How does a small helical protein get a grip on a surface made of short side chains, exposed backbone and a few scattered charges? That is the problem posed by our target, 5'-methylthioadenosine phosphorylase, where alanine-rich helices lie beside a proline-rich tail. The structures and outcomes we will discuss all come from computational prediction and may not reflect real binding.

Here is the target: MPTVSCNSGLTFEIIPQTTALLVIDLQRDFLDPDGFIASYGDDISTMRSIIPNAVALIQAARAADTTVIHTREGYAPDLSDMHAMKRERGVAGRSGPLGRFLIRGEAGHAHIAECRPSTGELIVDKPGFGSFYRTDLEQVLNDRGIDRLILFGVTTQCCVSSTLREAVDRGLRCLTVEDACAATTPELHNAAIQMIYGENNLFGWVSDAARVLAALTPLPT

And here is our starting design, an 86-residue minibinder: SEEEKKKAMKRFLRTQLMILDILGDDFDKFLEFQAETYGESFKNDEKLYKMAKLIKEFYEEYKNGEESVSSDKNVDKLLEIVRKNL

Folding the sequences together gives this model.
Amino acid sequence: MPTVSCNSGLTFEIIPQTTALLVIDLQRDFLDPDGFIASYGDDISTMRSIIPNAVALIQAARAADTTVIHTREGYAPDLSDMHAMKRERGVAGRSGPLGRFLIRGEAGHAHIAECRPSTGELIVDKPGFGSFYRTDLEQVLNDRGIDRLILFGVTTQCCVSSTLREAVDRGLRCLTVEDACAATTPELHNAAIQMIYGENNLFGWVSDAARVLAALTPLPT
Amino acid sequence: SEEEKKKAMKRFLRTQLMILDILGDDFDKFLEFQAETYGESFKNDEKLYKMAKLIKEFYEEYKNGEESVSSDKNVDKLLEIVRKNL
């Protein structure tokens, strides 16, 4: 029975039939060198640094027959599914090298090549930060008997954190892989991670990619 | 069954090669955690570290070939090496 050593001396049990990897927003517009964030002038090197860990986690989960679910943040071409408040402060819909930023159907909305979903893996197109908001994710997890999530992706303080809080309120057991998450600054990343365990571990488990990979790769007997 | 054991070993070796290829120098940390995670079932199990040595030697020899180091062909070669040396 594979377990992962976590924060505060906790252990997280991986049960392949009831556990899913939730891979959050590894999209071209966020992470590709020719994507919107890079073209906007921001340094994406920190966010890109998690890609090897994400690739390894996804491939190890596939080898272990563990469910892999991929999310994408994206909006309708006319932004009709984006609240006015968010339109006022954001950049969604602006033109970039891969089309309009975070618009469903445009090239930048797609997953990066390194982490492309395989046939049979679920893709959750979310019109917000959390992965449950206005999506089928809760129903899909219930239908598959999944009660455990291993979460990682971008950004730590935004879509990862929002998804975690939604999942915990739904009773899911959540392990966040901290070195497969990235934020815009190390301070935001560290704060988001600390909020998971800082109040009596109320938001669950934190570990790293190497420990999770080890638990996903048992010795054959 | 023998066939099930062979398939399990092949899957394991493919995953180890893939993790080594992706993680590079961090592979040893992964191995340490793998040993810790399965330590109760690994009493006297020098086999993990012997296998890891064979995997690393194989990786260094085949990493620059035309095929992916974790291709079916390369995994079959590694499986035979492991079976002969363990």
């Amino acid at each position: 029975m594979p377990t992962v050593s976590c924060n505060s001396g906790l252990t997280f049990e991986i049960i392949p039939q009831t556990t899913a990897l939730l891979v959050i927003d590894l999209q071209r517009d966020f992470l590709d060198p020719d994507g919107f964030i890079a073209s906007y002038g921001d340094d994406i090197s920190t966010m890109r640094s998690i890609i090897p860990n994400a690739v390894a986690l996804i491939q190890a989960a596939r080898a272990a027959d563990t469910t892999v679910i991929h999310t994408r943040e994206g909006y309708a071409p006319d932004l009709s599914d984006m609240h006015a408040m968010k339109r006022e402060r954001g950049v969604a819909g602006r033109s970039g090298p891969l089309g309009r930023f975070l618009i469903r159907g445009e090239a930048g909305h797609a997953h990066i090549a390194e982490c492309r979903p395989s046939t049979g893996e679920l893709i959750v197109d979310k019109p917000g930060f959390g992965s449950f908001y206005r999506t089928d994710l809760e129903q899909v997890l219930n239908d598959r008997g999944i009660d455990r999530l291993i979460l990682f992706g971008v950004t730590t303080q935004c879509c990862v954190s929002s998804t975690l809080r939604e999942a915990v309120d739904r009773g899911l057991r959540c392990l966040t892989v901290e070195d497969a998450c990235a934020a815009t600054t190390p301070e935001l990343h560290n704060a988001a991670i600390q909020m998971i365990y800082g109040e009596n571990n109320l938001f669950g488990w934190v570990s790293d990619a190497a420990r999770v990979l080890a638990a996903l790769t048992p010795l054959p007997t | 069954s023998e066939e099930e054991k062979k398939k399990a070993m092949k899957r394991f070796l493919r995953t180890q090669l893939m993790i080594l290829d992706i993680l590079g120098d961090d592979f040893d940390k992964f191995l340490e955690f793998q040993a810790e995670t399965y330590g109760e079932s690994f009493k006297n199990d020098e086999k993990l570290y012997k296998m890891a040595k064979l995997i690393k030697e194989f990786y260094e020899e085949y990493k620059n070939g035309e095929e992916s180091v974790s291709s079916d062909k390369n995994v079959d070669k590694l499986l035979e090496i492991v079976r002969k040396n363990l």

Each round makes substitutions in the running best, and we begin with L23F. Modeling suggests that the binder gains affinity, so this becomes the running best. In the binder's first helix, Leu23 only grazes the target's Asn53 and Leu213, whereas the larger Phe23 rests against Ala210. The binder also shifts, and its Arg11 gains a hydrogen bond to the backbone of target Leu216, so the benefit may come partly from repositioning.

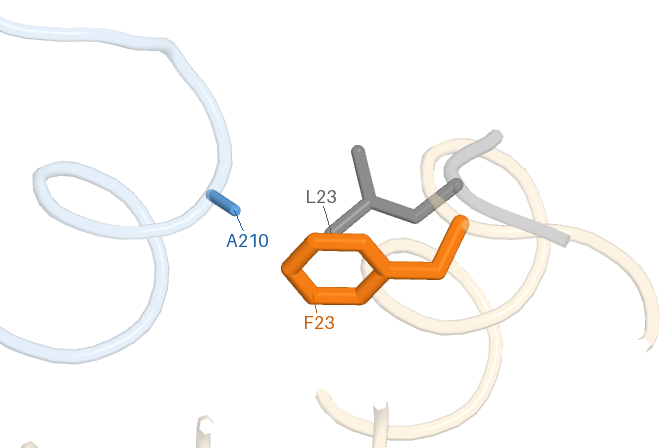
L23F beside target Ala210, with the old binder laid onto the new pose, the old side chain in gray, the new in orange and the target in blue. Only one of the repeated predictions is pictured each time, with dashes for its possible hydrogen bonds; the text goes by what most predictions agree on, which may be fewer bonds.

Round two is R11P/I19M/F23D, which is predicted to make a far poorer binder than the running best. Pro11 loses the hydrogen bond to target Leu216, Met19 gives up target Ala214, and Asp23 leaves target Ala210. Proline strains helices and aspartate suits a nonpolar patch badly, but we cannot divide the blame.

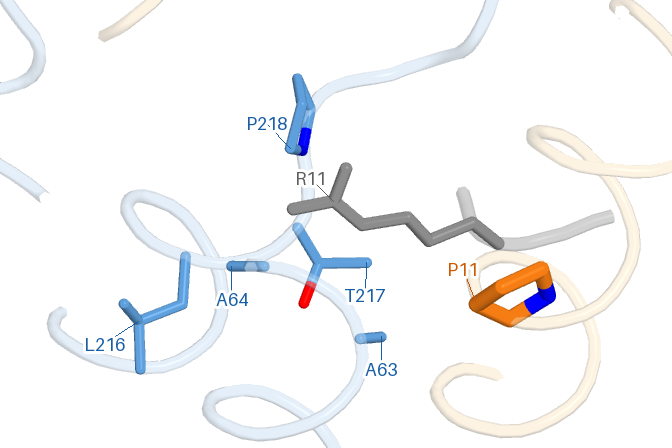
R11P with target Ala63, Ala64, Leu216, Thr217 and Pro218.

With A52V, the binder is expected to hold the target more firmly, and we carry the valine forward. Neither residue, in the binder's fourth helix, keeps in touch with the target, so contacts do not explain the gain. Better packing within the binder is one possibility.

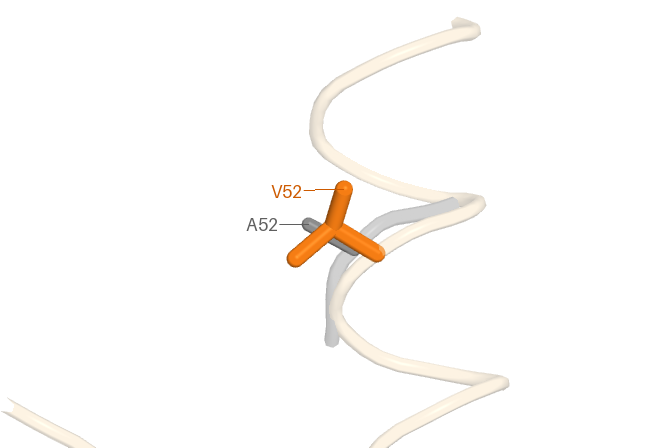
A52V, with no target residue close enough to draw.

If we next make D28E, predicted affinity stays about where it is, and we keep Asp28. This position in the binder's second helix has no lasting target contact either way, and the substitution preserves its charge.

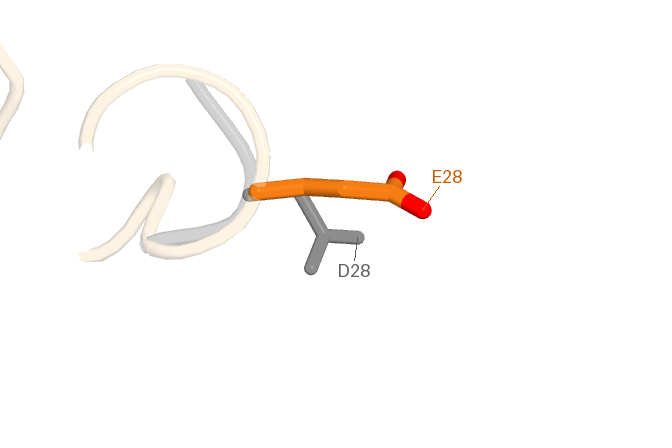
D28E, with no target residue in range.

The prediction for M9W/F33M/E36I places it far below the running best. Trp9 meets target Pro220 as methionine does, while Met33 loses the phenylalanine's contact with target Ala210. Ile36 reaches the target's Thr3 and Ser5 but cannot keep glutamate's salt bridge to Arg211. Losing that charge pair may be costly, though this round does not isolate it.

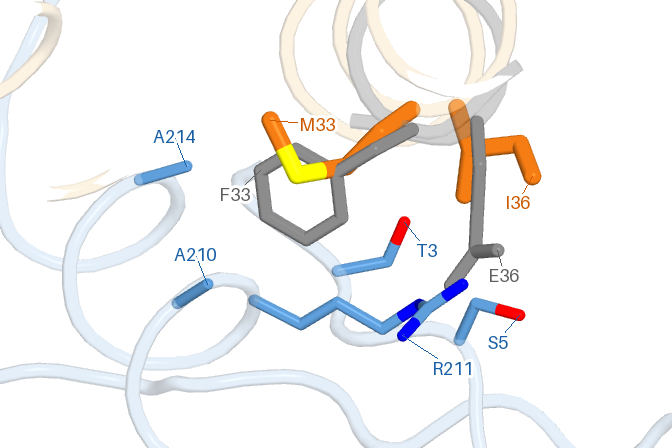
F33M/E36I with target Thr3, Ser5, Ala210, Arg211 and Ala214, the old binder laid onto the new pose.

Upon I22A, modeling suggests that the binder loses a great deal of affinity. Ile22, in the first helix, lies against the target's Asn53, Ala209 and Ala210, and alanine seems too short to reach them. The binder's Arg11 also loses its hydrogen bond to target Leu216.

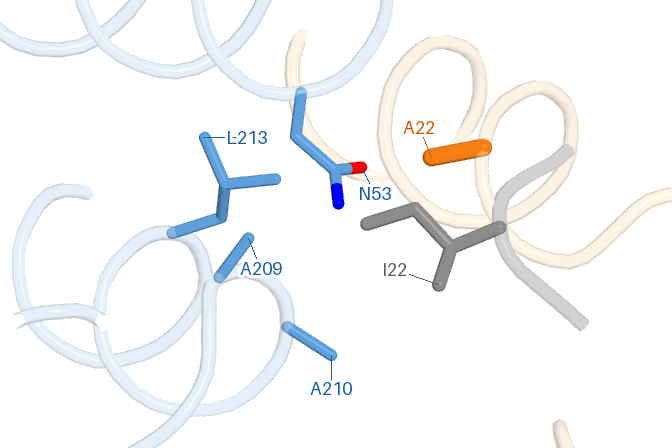
I22A with target Asn53, Ala209, Ala210 and Leu213.

Relative to the running best, F23L gives a much poorer predicted binder. Leucine lets go of target Ala210, the pose shifts, and binder Arg11 comes away from target Ala63, Ala64 and Leu216. This is roughly round one in reverse, suggesting that in this background the ring helps seat the first helix.

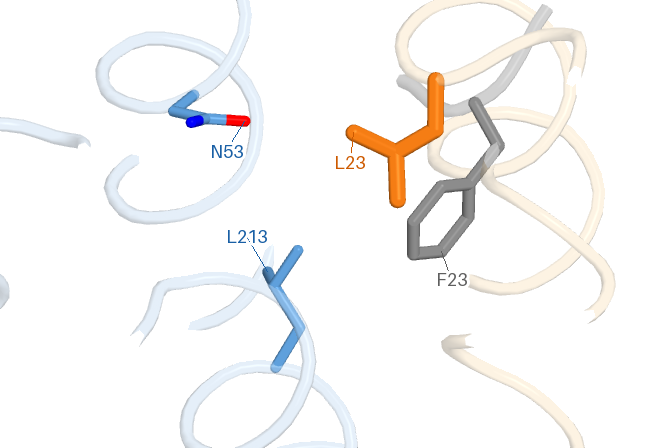
F23L with target Asn53 and Leu213, the old binder laid onto the new pose.

With R11H, the binder is modeled as holding the target less firmly. Arg11 stretches from the first helix across the target's Ala63, Ala64, Thr217 and Pro218 and hydrogen-bonds to the Leu216 backbone. Histidine keeps only Ala63, probably because it lacks the reach to join the target's helix to its tail.

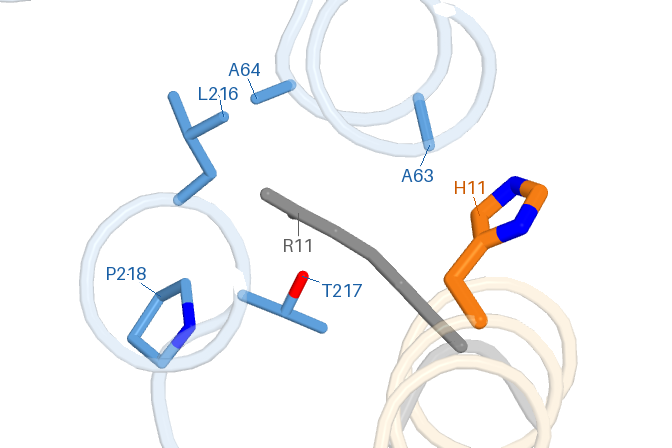
R11H with target Ala63, Ala64, Leu216, Thr217 and Pro218.

With Y38S, we can expect affinity to fall sharply. Tyr38, in the binder's second helix, leans on target Leu219, and little serine finds no steady partner. Other binder residues pick up contacts along the tail, apparently too little to offset losing both the ring and Arg11's hydrogen bond.

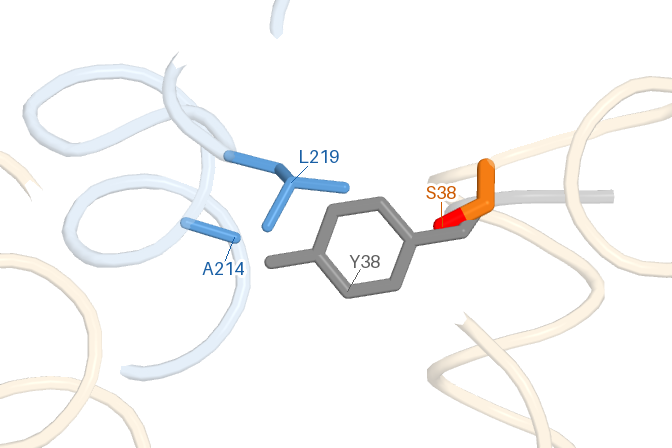
Y38S with target Ala214 and Leu219.

Round ten, K5R/F23L/F33V, is computed to rank above the running best, and all three substitutions go forward. Residue 5, in the binder's first helix, stays out of the interface. Leu23 this time retains target Ala210, and Val33 keeps the target's Ala210 and Arg211 while giving up Ala214. Nearby, binder Glu32 forms a salt bridge with target Arg211, and binder Lys29 pairs with target Asp208, although it also approaches Arg211's like charge.

Perhaps the smaller valine lets the second helix bring its charges into position, but no single substitution can take the credit. Notice that F23L, so damaging alone, is accommodated in this company.

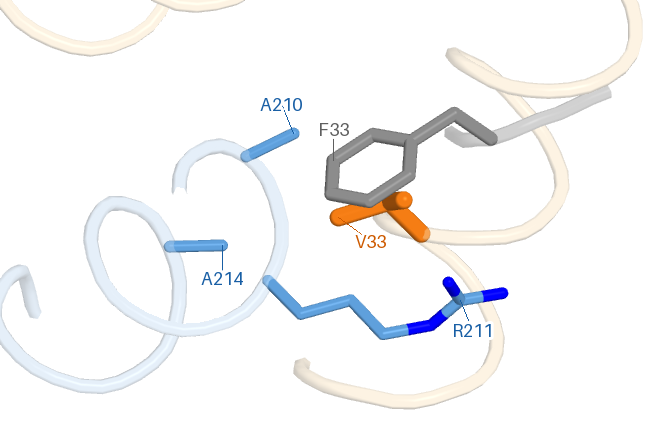
F33V with target Ala210, Arg211 and Ala214.

Modeling suggests that after I22S the binder retains about the same affinity, so Ile22 stays. In this background the isoleucine touches only target Asn53, and serine replaces that contact with a hydrogen bond. With less packing to lose and a hydroxyl to offer, serine may manage where alanine earlier does not.

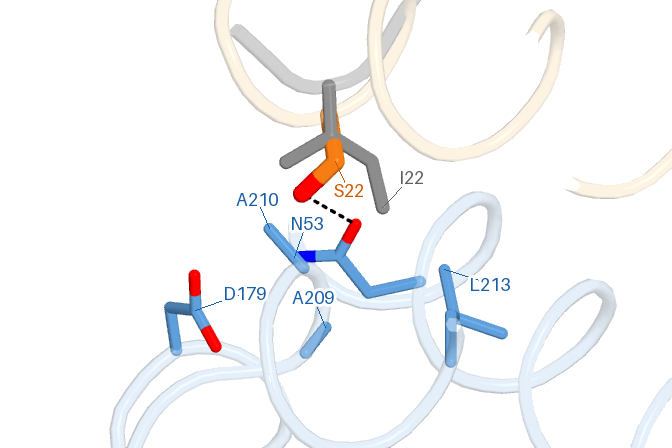
I22S with target Asn53, Asp179, Ala209, Ala210 and Leu213.

Relative to the running best, K73E is predicted to give a roughly equivalent binder, and we leave it behind. The charge reverses, but neither side chain, out in the binder's fifth helix, engages the target.

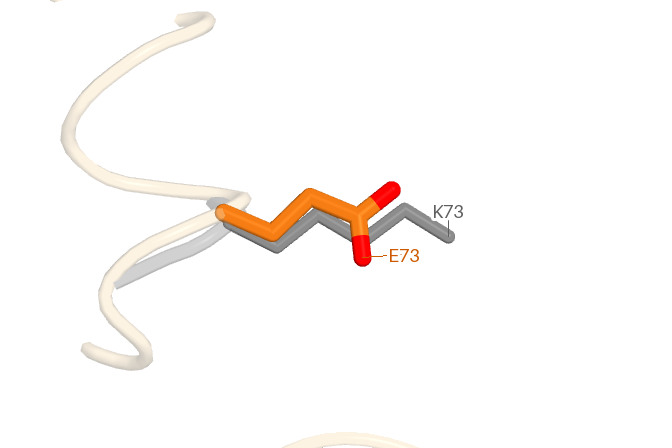
K73E, with no target residue near enough to show.

With R11K/M18F/F42W, the binder's predicted hold loosens. Lys11 keeps only target Ala63 and loses the backbone hydrogen bond. Phe18 adds the target's Pro52 and Asn53 to methionine's contacts, but binder Ile22 and Leu23 lose their partners, and Trp42 drops a faint contact with target Leu219. The causes are entangled, though lysine's resemblance to histidine here suggests that positive charge alone cannot replace arginine.

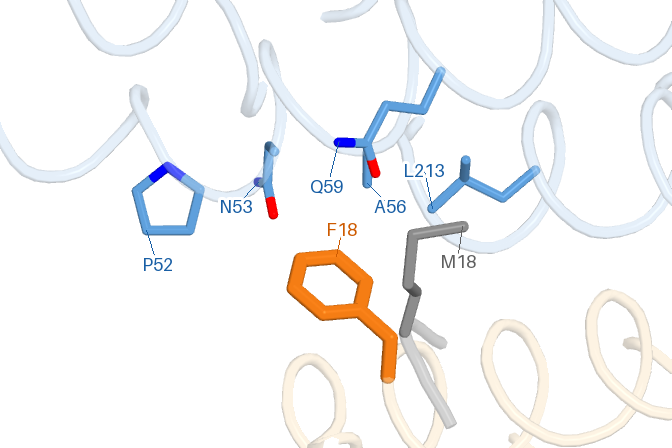
M18F with target Pro52, Asn53, Ala56, Gln59 and Leu213.

If we make F42L alone, affinity is expected to decrease. Phe42, in the binder's third helix, only brushes target Leu219, and leucine loses even that. The pose shifts and binder Arg11 parts from target Leu216. So faint a contact hardly explains the result, and the ring may instead support the binder's own shape.

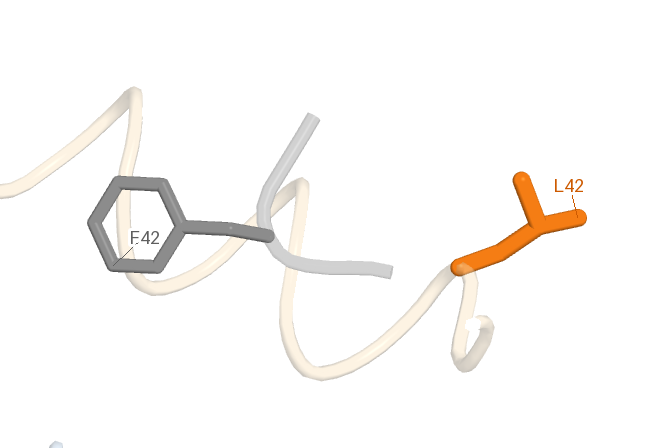
F42L, the old binder laid onto the new pose, with no target residue close enough to draw.

The prediction for F12L puts it far below the running best. Phe12, in the first helix, covers the target's Thr217, Leu219 and Pro220. Leucine trades Leu219 for Pro218, and binder Arg11 again loses its hydrogen bond. The broad ring plausibly holds the tail where the neighboring arginine can reach it.

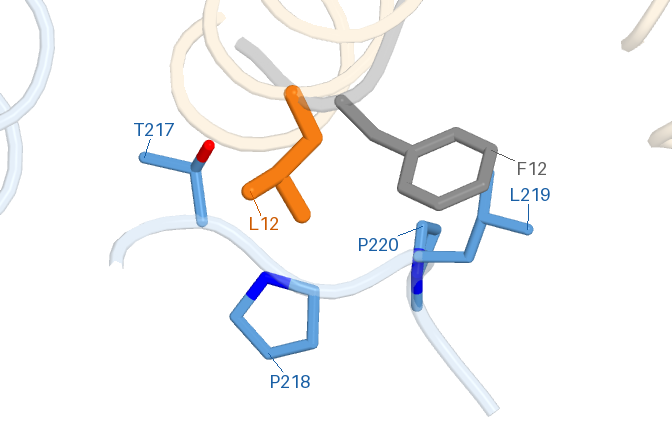
F12L with target Thr217, Pro218, Leu219 and Pro220.

The best design overall is therefore the one from round ten, which ranks far above the start and has a confidently predicted interface. Because position 23 returns to leucine, its net change is K5R/F33V/A52V.

Here is its sequence: SEEERKKAMKRFLRTQLMILDILGDDFDKFLEVQAETYGESFKNDEKLYKMVKLIKEFYEEYKNGEESVSSDKNVDKLLEIVRKNL

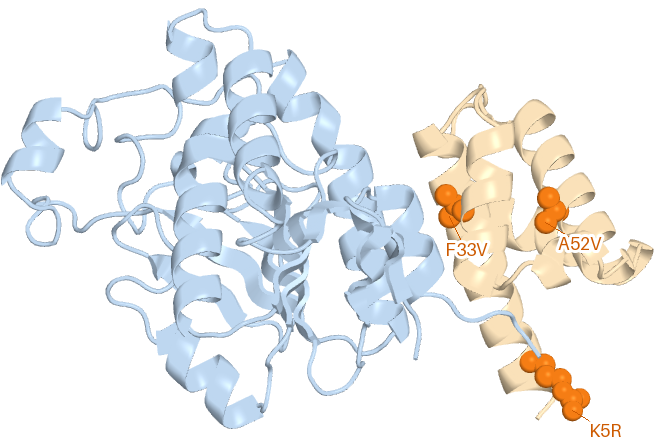
The whole final complex, with the target pale blue, the binder pale orange and the side chains of K5R/F33V/A52V as orange spheres.

So what does this target want? At its tail, the predictions favor aromatic rings at binder positions 12 and 38, against target Leu219, and an arginine at 11 that reaches the backbone of target Leu216. Over the target's Ala210, Leu213 and Ala214, they favor a largely nonpolar face, supplied by binder Thr15, Met18, Ile19, Leu23 and Val33. Alongside it, the best design matches charges, with binder Glu32 and Glu36 facing target Arg211 and binder Lys29 facing target Asp208.

The predictions argue against shortening the binder's Arg11, Phe12 or Tyr38, and against replacing Phe42, and they prefer valine to alanine at 52. Less certainly, they warn against an acid at binder position 23 or the loss of one at 36. Positions 22 and 23 depend on their surroundings: shrinking either is costly in one background and tolerated in another, so judge each within the design that carries it.